Researcher: The target is a SnoaL-like polyketide cyclase from unclassified Chloroflexota: MSGEENKALVRRYLDAISGKPKPTSILDQFLSDEILKRHIAETEFGFPNYEIIAEEMLADGDKVMVKVLIRGVHRGNFMGIPATGKQIEALGALIYTITNGKISDHWMLADSMTMMQQLGVIPVQEA

The starting binder is a nanobody, numbered sequentially along its chain: EVQLVESGGGVVQPGGSLRLSCVASRITVRLSIIAWYRQTPGNQRDWLATILPFDVTHYADSVKGRFTVSRDNAKNTVYLQMNSLRPEDTALYYCRDELSSYWGQGTLVTVSS

The predicted pose of the binder on its target:
Amino acid sequence: MSGEENKALVRRYLDAISGKPKPTSILDQFLSDEILKRHIAETEFGFPNYEIIAEEMLADGDKVMVKVLIRGVHRGNFMGIPATGKQIEALGALIYTITNGKISDHWMLADSMTMMQQLGVIPVQEA
Amino acid sequence: EVQLVESGGGVVQPGGSLRLSCVASRITVRLSIIAWYRQTPGNQRDWLATILPFDVTHYADSVKGRFTVSRDNAKNTVYLQMNSLRPEDTALYYCRDELSSYWGQGTLVTVSS
């Protein structure tokens, strides 16, 4: 499977969920990764219809790395933080592993310090 | 890998106190979000308390005023001080690193006369 085909799969997946409800019926079309499905459900509960926007994609072999922008409004409990009503906008990175036409594994890292500052739960540092 | 090890559970009478410990490795508790949960047989894990950077804390209504979460950065440890314990506090208690989603193994608390 070419790197371009793998990037196209990831693009379709992100377009299907970004800024929209993320029901299991949609996630199952793209994901076999059960840990990722649960993470999405937890994040969706905290930030209904959150956006995950691909800013850059690289592919090598069965892997696709994506630089993402995450946006949402904090309306539910997330990571033990009660809803604040505040908006987040933070960068993150994911590596997706593609197996049999589905995302079967992931690695991810998000800018959690920026998110916590935007939620108003830790101090903001001025440059 | 992140590791979290709970301890301090035991048997205590109603009205008693216990302090649970959650010792972390491969993360720095000062910079992380650590939460305590409990679970009774056949039920989902219930969130109890969270400690964030700068000692910001949040509590579930069921434990507010009785439980206190704190940390010791030098020992890389988070504590749950449980006072005025009730039989309904009997459960398996877990800590979780919310940023990595790793759980500890749990420590059992039994409140009975």

Modeller: Every structure and every effect on binding here is a computational prediction, not a measurement.

Researcher: Ser101Arg is in the binder's CDR3, where serine has no contacts to go by, since the starting design cannot be placed reliably on the target. In the model, does it tighten or loosen the complex?

Modeller: It tightens the modelled complex, and this variant becomes the parent sequence. Arg101 lies against the target's His39 and Met108 and hydrogen-bonds to His106. Its long, polar-tipped side chain probably supplies an anchor beyond serine's reach.

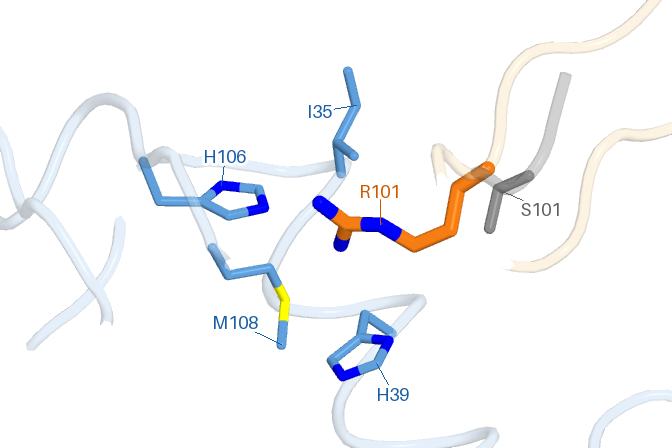
Ser101Arg near the target's His39, His106 and Met108, with the old side chain gray, the new one orange and target residues blue. Only one of the repeated predictions is pictured each time, with dashes for its possible hydrogen bonds; the text goes by what most predictions agree on, which may be fewer bonds.

Researcher: The binder's Leu99, also in CDR3, only grazes the target's Met79 and Ser112. Is Leu99Tyr bad news for predicted binding?

Modeller: Yes, predicted binding suffers badly. The variant has no dependable docking arrangement, perhaps because a large, rigid ring does not fit where leucine does.

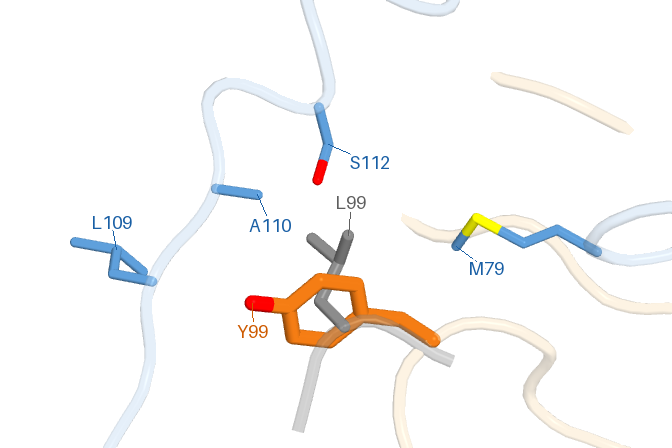
Leu99Tyr near the target's Met79, Leu109, Ala110 and Ser112.

Researcher: In CDR1, the binder's Ile33 rests on the target's Met116. Give a verdict on Ile33Val: tighter, looser or the same in the model?

Modeller: About the same, so the parent sequence stays. Valine still reaches Met116, which suggests that this contact can spare isoleucine's extra carbon.

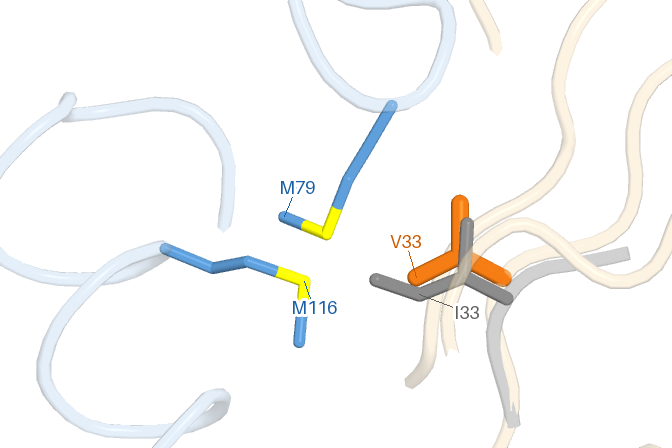
Ile33Val beside the target's Met79 and Met116.

Researcher: Next door, the binder's Ile34 has no consistent contact with the target. Tell me whether Ile34Met leaves predicted binding better or worse.

Modeller: Neither; predicted binding looks about equal, and the substitution is not kept. Methionine also stays out of the interface. The binder's Ile33 picks up the target's Met79, without evident benefit.

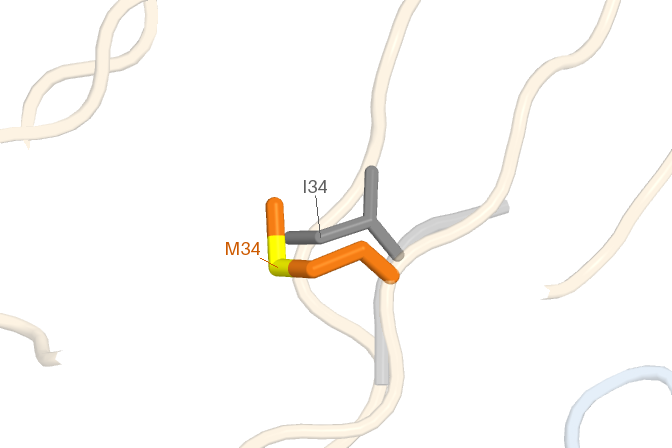
Ile34Met, with no target residue close enough to draw.

Researcher: The binder's Pro53, in CDR2, brushes the target's Met116 and Ile122. Does Pro53Ser make it a less effective binder in the model?

Modeller: Yes, it is predicted to be far less effective, with no reliable placement on the target. Proline restricts the backbone, so it may matter more for shaping CDR2 than its light contacts suggest.

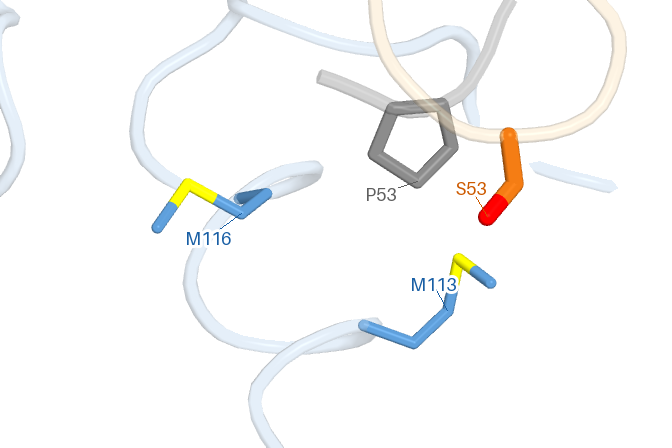
Pro53Ser near the target's Met113 and Met116.

Researcher: The binder's Arg30, in CDR1, makes no lasting contact with the target. Does Arg30Glu tighten or loosen the modelled complex?

Modeller: It tightens the modelled complex greatly, and this variant is the new parent sequence. Glu30 makes no lasting contact either. The binder's Ile33 gains the target's Met79, but that also happens with Ile34Met to no advantage, so the contacts do not explain the improvement.

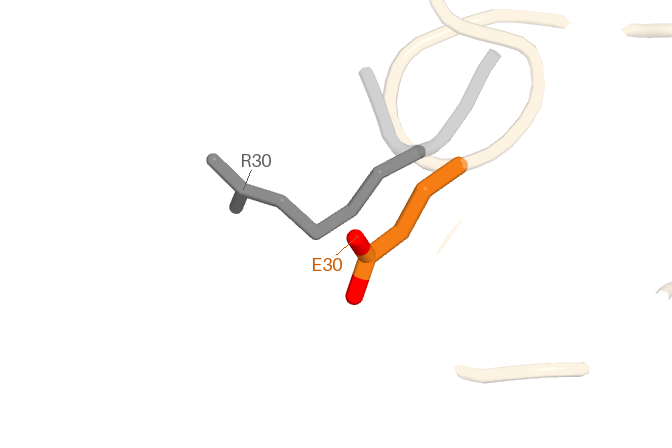
Arg30Glu, with no target residue near enough to show.

Researcher: With Glu30 in place, the binder's Leu99 still just skims the target's Met79 and Ser112. Is Leu99Tyr bad news for predicted binding in this background?

Modeller: Yes, predicted binding again drops sharply, and the model cannot settle on a complex. The same result in both backgrounds suggests a local problem with tyrosine's bulk or polar hydroxyl.

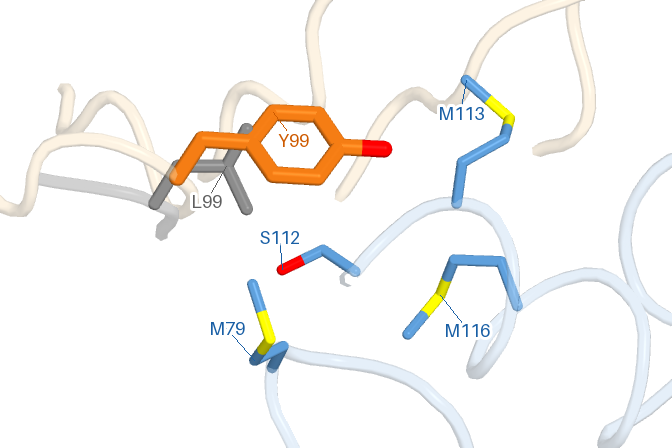
Leu99Tyr near the target's Met79, Ser112, Met113 and Met116.

Researcher: The binder's Arg96, in CDR3, forms a salt bridge with the target's Glu42. What is the predicted verdict on Arg96Lys: tighter, looser or the same?

Modeller: Looser, by prediction. Lysine keeps the positive charge but hardly reaches Glu42. The salt bridge probably depends on arginine's greater length and broad guanidinium group.

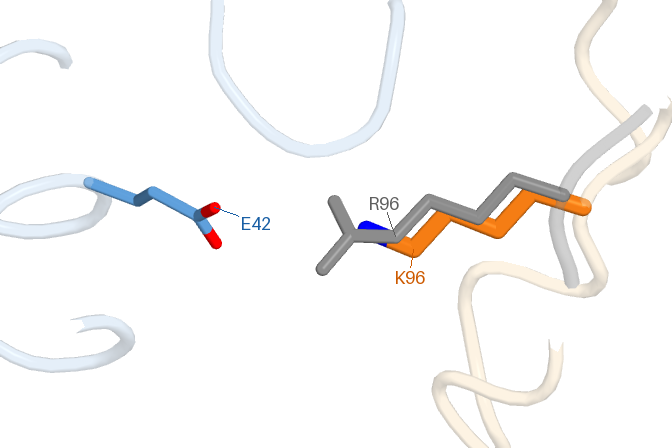
Arg96Lys opposite the target's Glu42.

Researcher: The binder's Ile33 now rests on both Met79 and Met116 of the target. Tell me whether Ile33Val leaves modelled binding better or worse than in this parent sequence.

Modeller: Modelled binding is worse. Valine keeps Met116 but misses Met79. The extra carbon seems to count now that isoleucine spans both methionines, so a substitution that is neutral in one background can be costly in another.

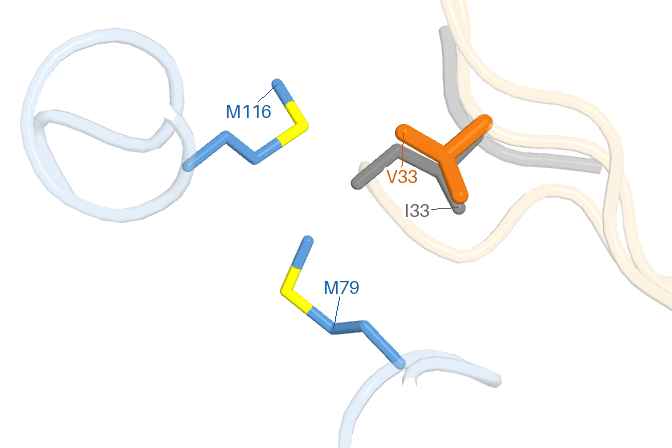
Ile33Val with the target's Met79 and Met116.

Researcher: In CDR2, the binder's Val56 sits against the target's Val121. Is Val56Glu expected to make the binder less effective?

Modeller: Yes, much less effective in the prediction, which no longer yields a trustworthy pose. A carboxylate is costly to strip of water, and this hydrophobic part of the target probably offers nothing in return.

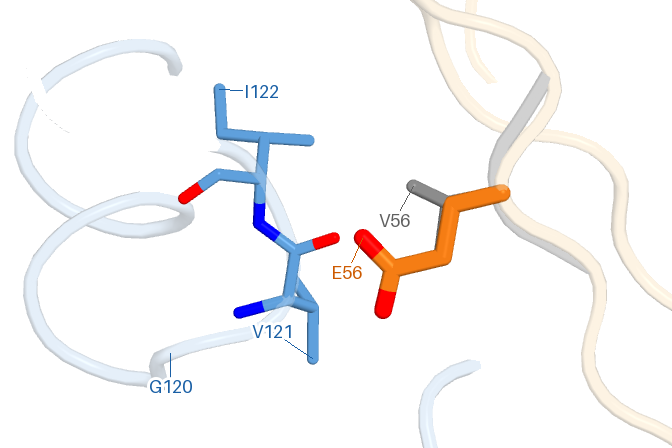
Val56Glu, laid onto the parent sequence's pose, near the target's Gly120, Val121 and Ile122.

Researcher: Val56Ala replaces the same binder valine that meets the target's Val121. Does it tighten or loosen the computed complex?

Modeller: It loosens the computed complex, though less than glutamate does. Alanine only grazes the target's Val121 and Ile122. The binder's His58 now contacts Val121, while its Arg101 loses the hydrogen bond to the target's His106. The site seems to need enough nonpolar bulk to fill it.

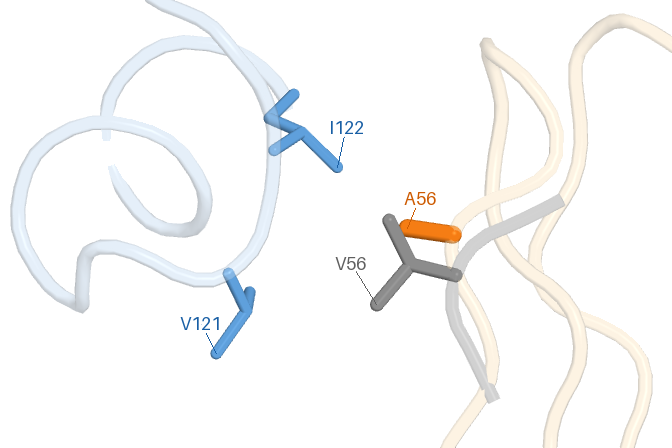
Val56Ala near the target's Val121 and Ile122.

Researcher: The binder's Thr50, in CDR2, nestles against the target's Gly80 and hydrogen-bonds to its backbone. Is Thr50Arg bad news for predicted binding?

Modeller: Yes, predicted binding suffers. Arginine keeps the hydrogen bond but leans on the target's Ile81. The binder's Pro53, Phe54 and Val56 gain contacts with the target's Met113, Gln125 and Ile122, respectively. However, the binder's Ile33 leaves the target's Met79, and its framework Trp47 leaves the target's Gly80 and Pro82. The larger residue probably disturbs the close fit around that loop.

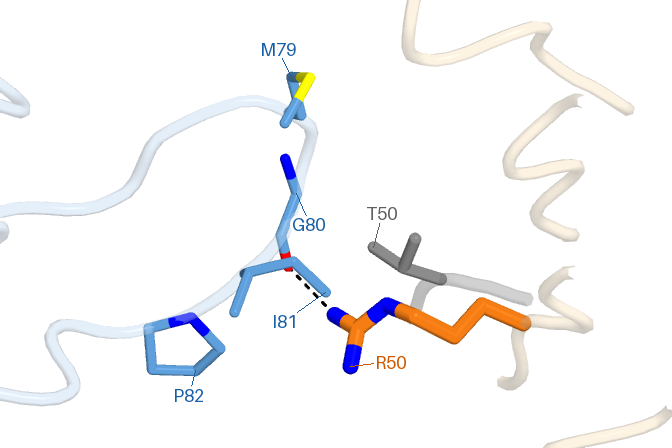
Thr50Arg beside the target's Met79, Gly80, Ile81 and Pro82.

Researcher: The binder's Phe54, in CDR2, lies across the target's Ile122 and Pro123. Your verdict on Phe54Leu: is the model tighter, looser or the same?

Modeller: The model is much looser. Leucine retains only Pro123. The binder's Pro53 also loses the target's Met116, and its Arg101 loses the bond to the target's His106. Its Trp47 gains a hydrogen bond to the target's Gly80 backbone, which does not compensate. Covering both Ile122 and Pro123 may require a broad, flat ring.

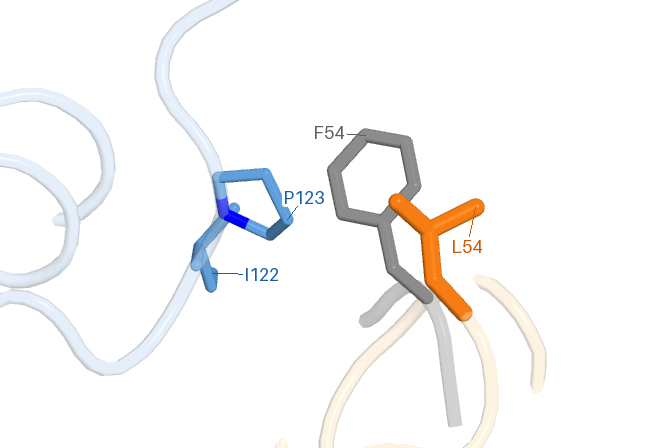
Phe54Leu against the target's Ile122 and Pro123.

Researcher: The binder's Leu52, also in CDR2, touches the target's Ile81, Met116 and Val121. Tell me whether Leu52Val leaves predicted binding better or worse.

Modeller: Predicted binding is far worse. Valine reaches only Met116, although the binder's His58 and Leu99 settle onto the target's Val121 and Met79, respectively. Leucine's length apparently lets it join a helix and two loop segments of the target in one hydrophobic cluster.

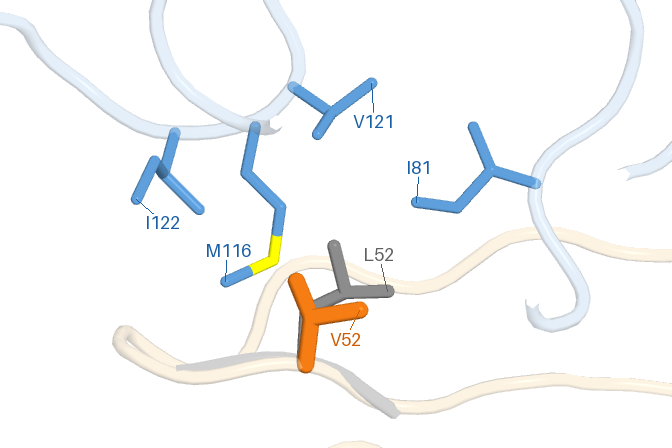
Leu52Val among the target's Ile81, Met116, Val121 and Ile122.

Researcher: Ile33Leu swaps the binder residue spanning the target's Met79 and Met116 for its isomer. Does it render the binder less effective in the model?

Modeller: Yes, less effective as modelled. Yet leucine touches both methionines and adds the target's Ile81, and the binder's His58 gains the target's Val121. These contacts do not account for the loss; isoleucine's branching may simply fit better.

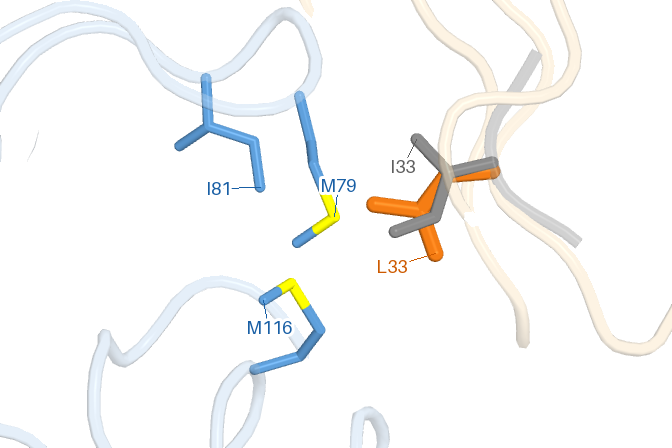
Ile33Leu near the target's Met79, Ile81 and Met116.

Researcher: Phe54Met replaces the binder's ring over the target's Ile122 and Pro123. In the prediction, does it tighten or loosen the complex?

Modeller: It loosens the predicted complex considerably. Like leucine, methionine holds only Pro123. The binder's Ile33, Pro53 and Val56 lose the target's Met79, Met116 and Val121, respectively, though its His58 gains Val121. Hydrophobicity alone appears insufficient here, and the ring may also steady nearby contacts.

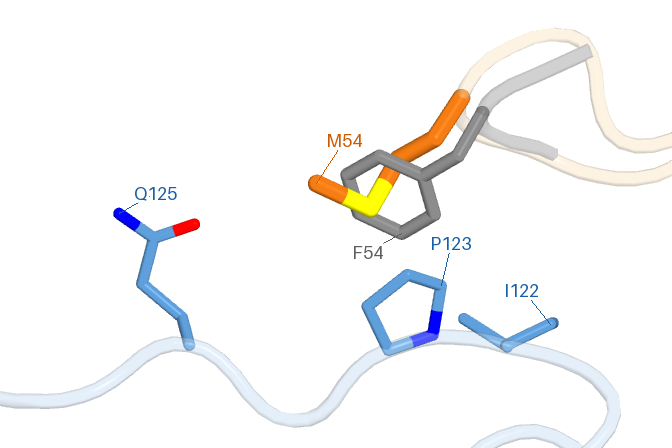
Phe54Met near the target's Ile122, Pro123 and Gln125.

Researcher: The binder's His58, in CDR2, rests against the target's Pro82. Is His58Leu bad news for predicted binding?

Modeller: No, good news: predicted binding rises, and this variant becomes the parent sequence. Leucine contacts both Ile81 and Pro82 of the target, and the binder's Trp47 gains a hydrogen bond to the target's Gly80 backbone. A nonpolar side chain likely suits this oily surface better than histidine's polar ring.

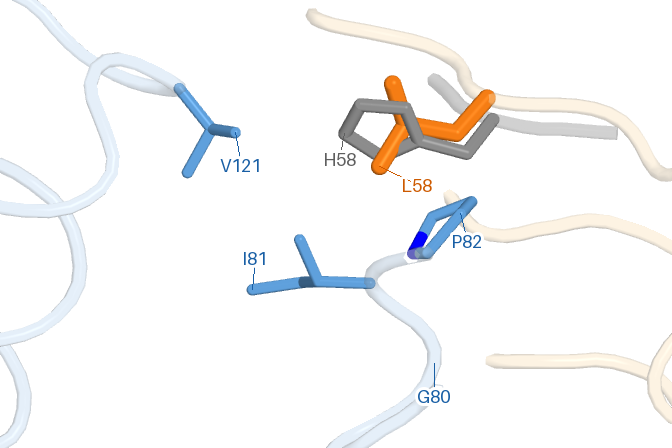
His58Leu beside the target's Gly80, Ile81, Pro82 and Val121.

Researcher: In this parent sequence, the binder's Arg101 both lies against the target's His39 and hydrogen-bonds to it. Give the model's verdict on Arg101Phe: tighter, looser or the same?

Modeller: Looser in the model. Phenylalanine still lies against His39 but cannot form the hydrogen bond, and a new contact between the binder's Val56 and the target's Ile122 does not offset that. The position seems to need a polar tip as well as reach.

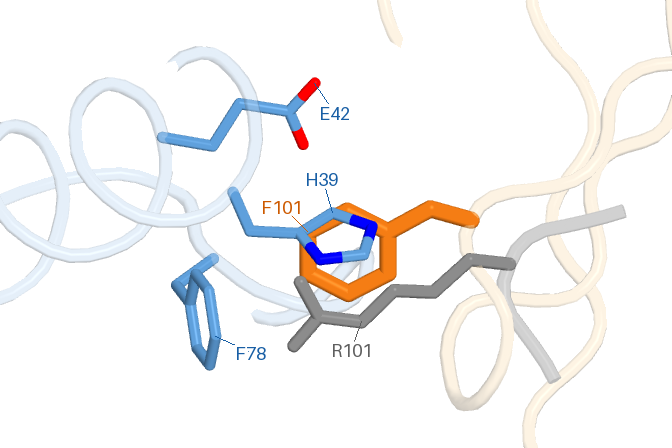
Arg101Phe near the target's His39, Glu42 and Phe78.

Researcher: Which design comes out best overall?

Modeller: The one carrying Ser101Arg, Arg30Glu and His58Leu, which has a confidently modelled interface and is predicted to bind far better than the start: EVQLVESGGGVVQPGGSLRLSCVASRITVELSIIAWYRQTPGNQRDWLATILPFDVTLYADSVKGRFTVSRDNAKNTVYLQMNSLRPEDTALYYCRDELSRYWGQGTLVTVSS

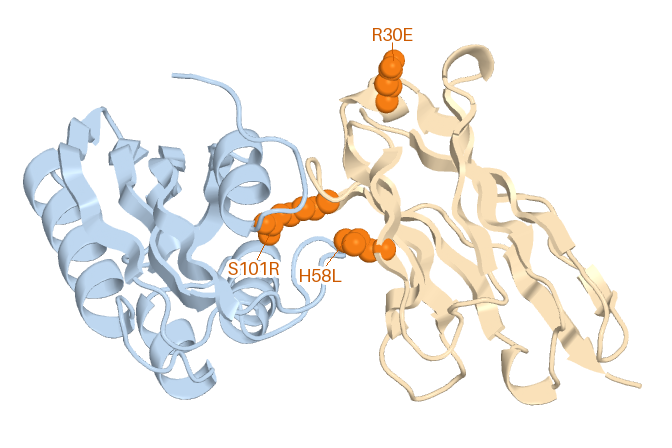
The whole final complex, with the target pale blue, the binder pale orange and the side chains that differ from the start as orange spheres.

Researcher: What does this target want from a binder?

Modeller: The predictions favor closely fitted hydrophobic side chains, mostly from CDR2. The binder's Leu52 reaches the target's Ile81, Met116, Val121 and Ile122, and its aromatic Phe54 covers the target's Ile122 and Pro123. Around them, the binder's Ile33 meets the target's Met79 and Met116, Pro53 meets Met116, Val56 meets Val121, and Leu58 meets Ile81 and Pro82.

On the polar side, they favor a compact Thr50 on the binder, bonding to the target's Gly80 backbone, and arginines at binder positions 96 and 101 for the target's Glu42 and His39. The binder's Trp47 also bonds to Gly80 and its Glu98 touches the target's Met79, but neither is varied here. Glutamate is favored at binder position 30, for reasons the contacts leave open.

In the binder, the predictions argue against shortening the hydrophobic residues at 33, 52 and 56, placing a negative charge at 56, giving up the rings at 53 and 54, or putting bulkier residues at 50 and 99. Even similar side chains, such as leucine at 33 or lysine at 96, are expected to weaken binding.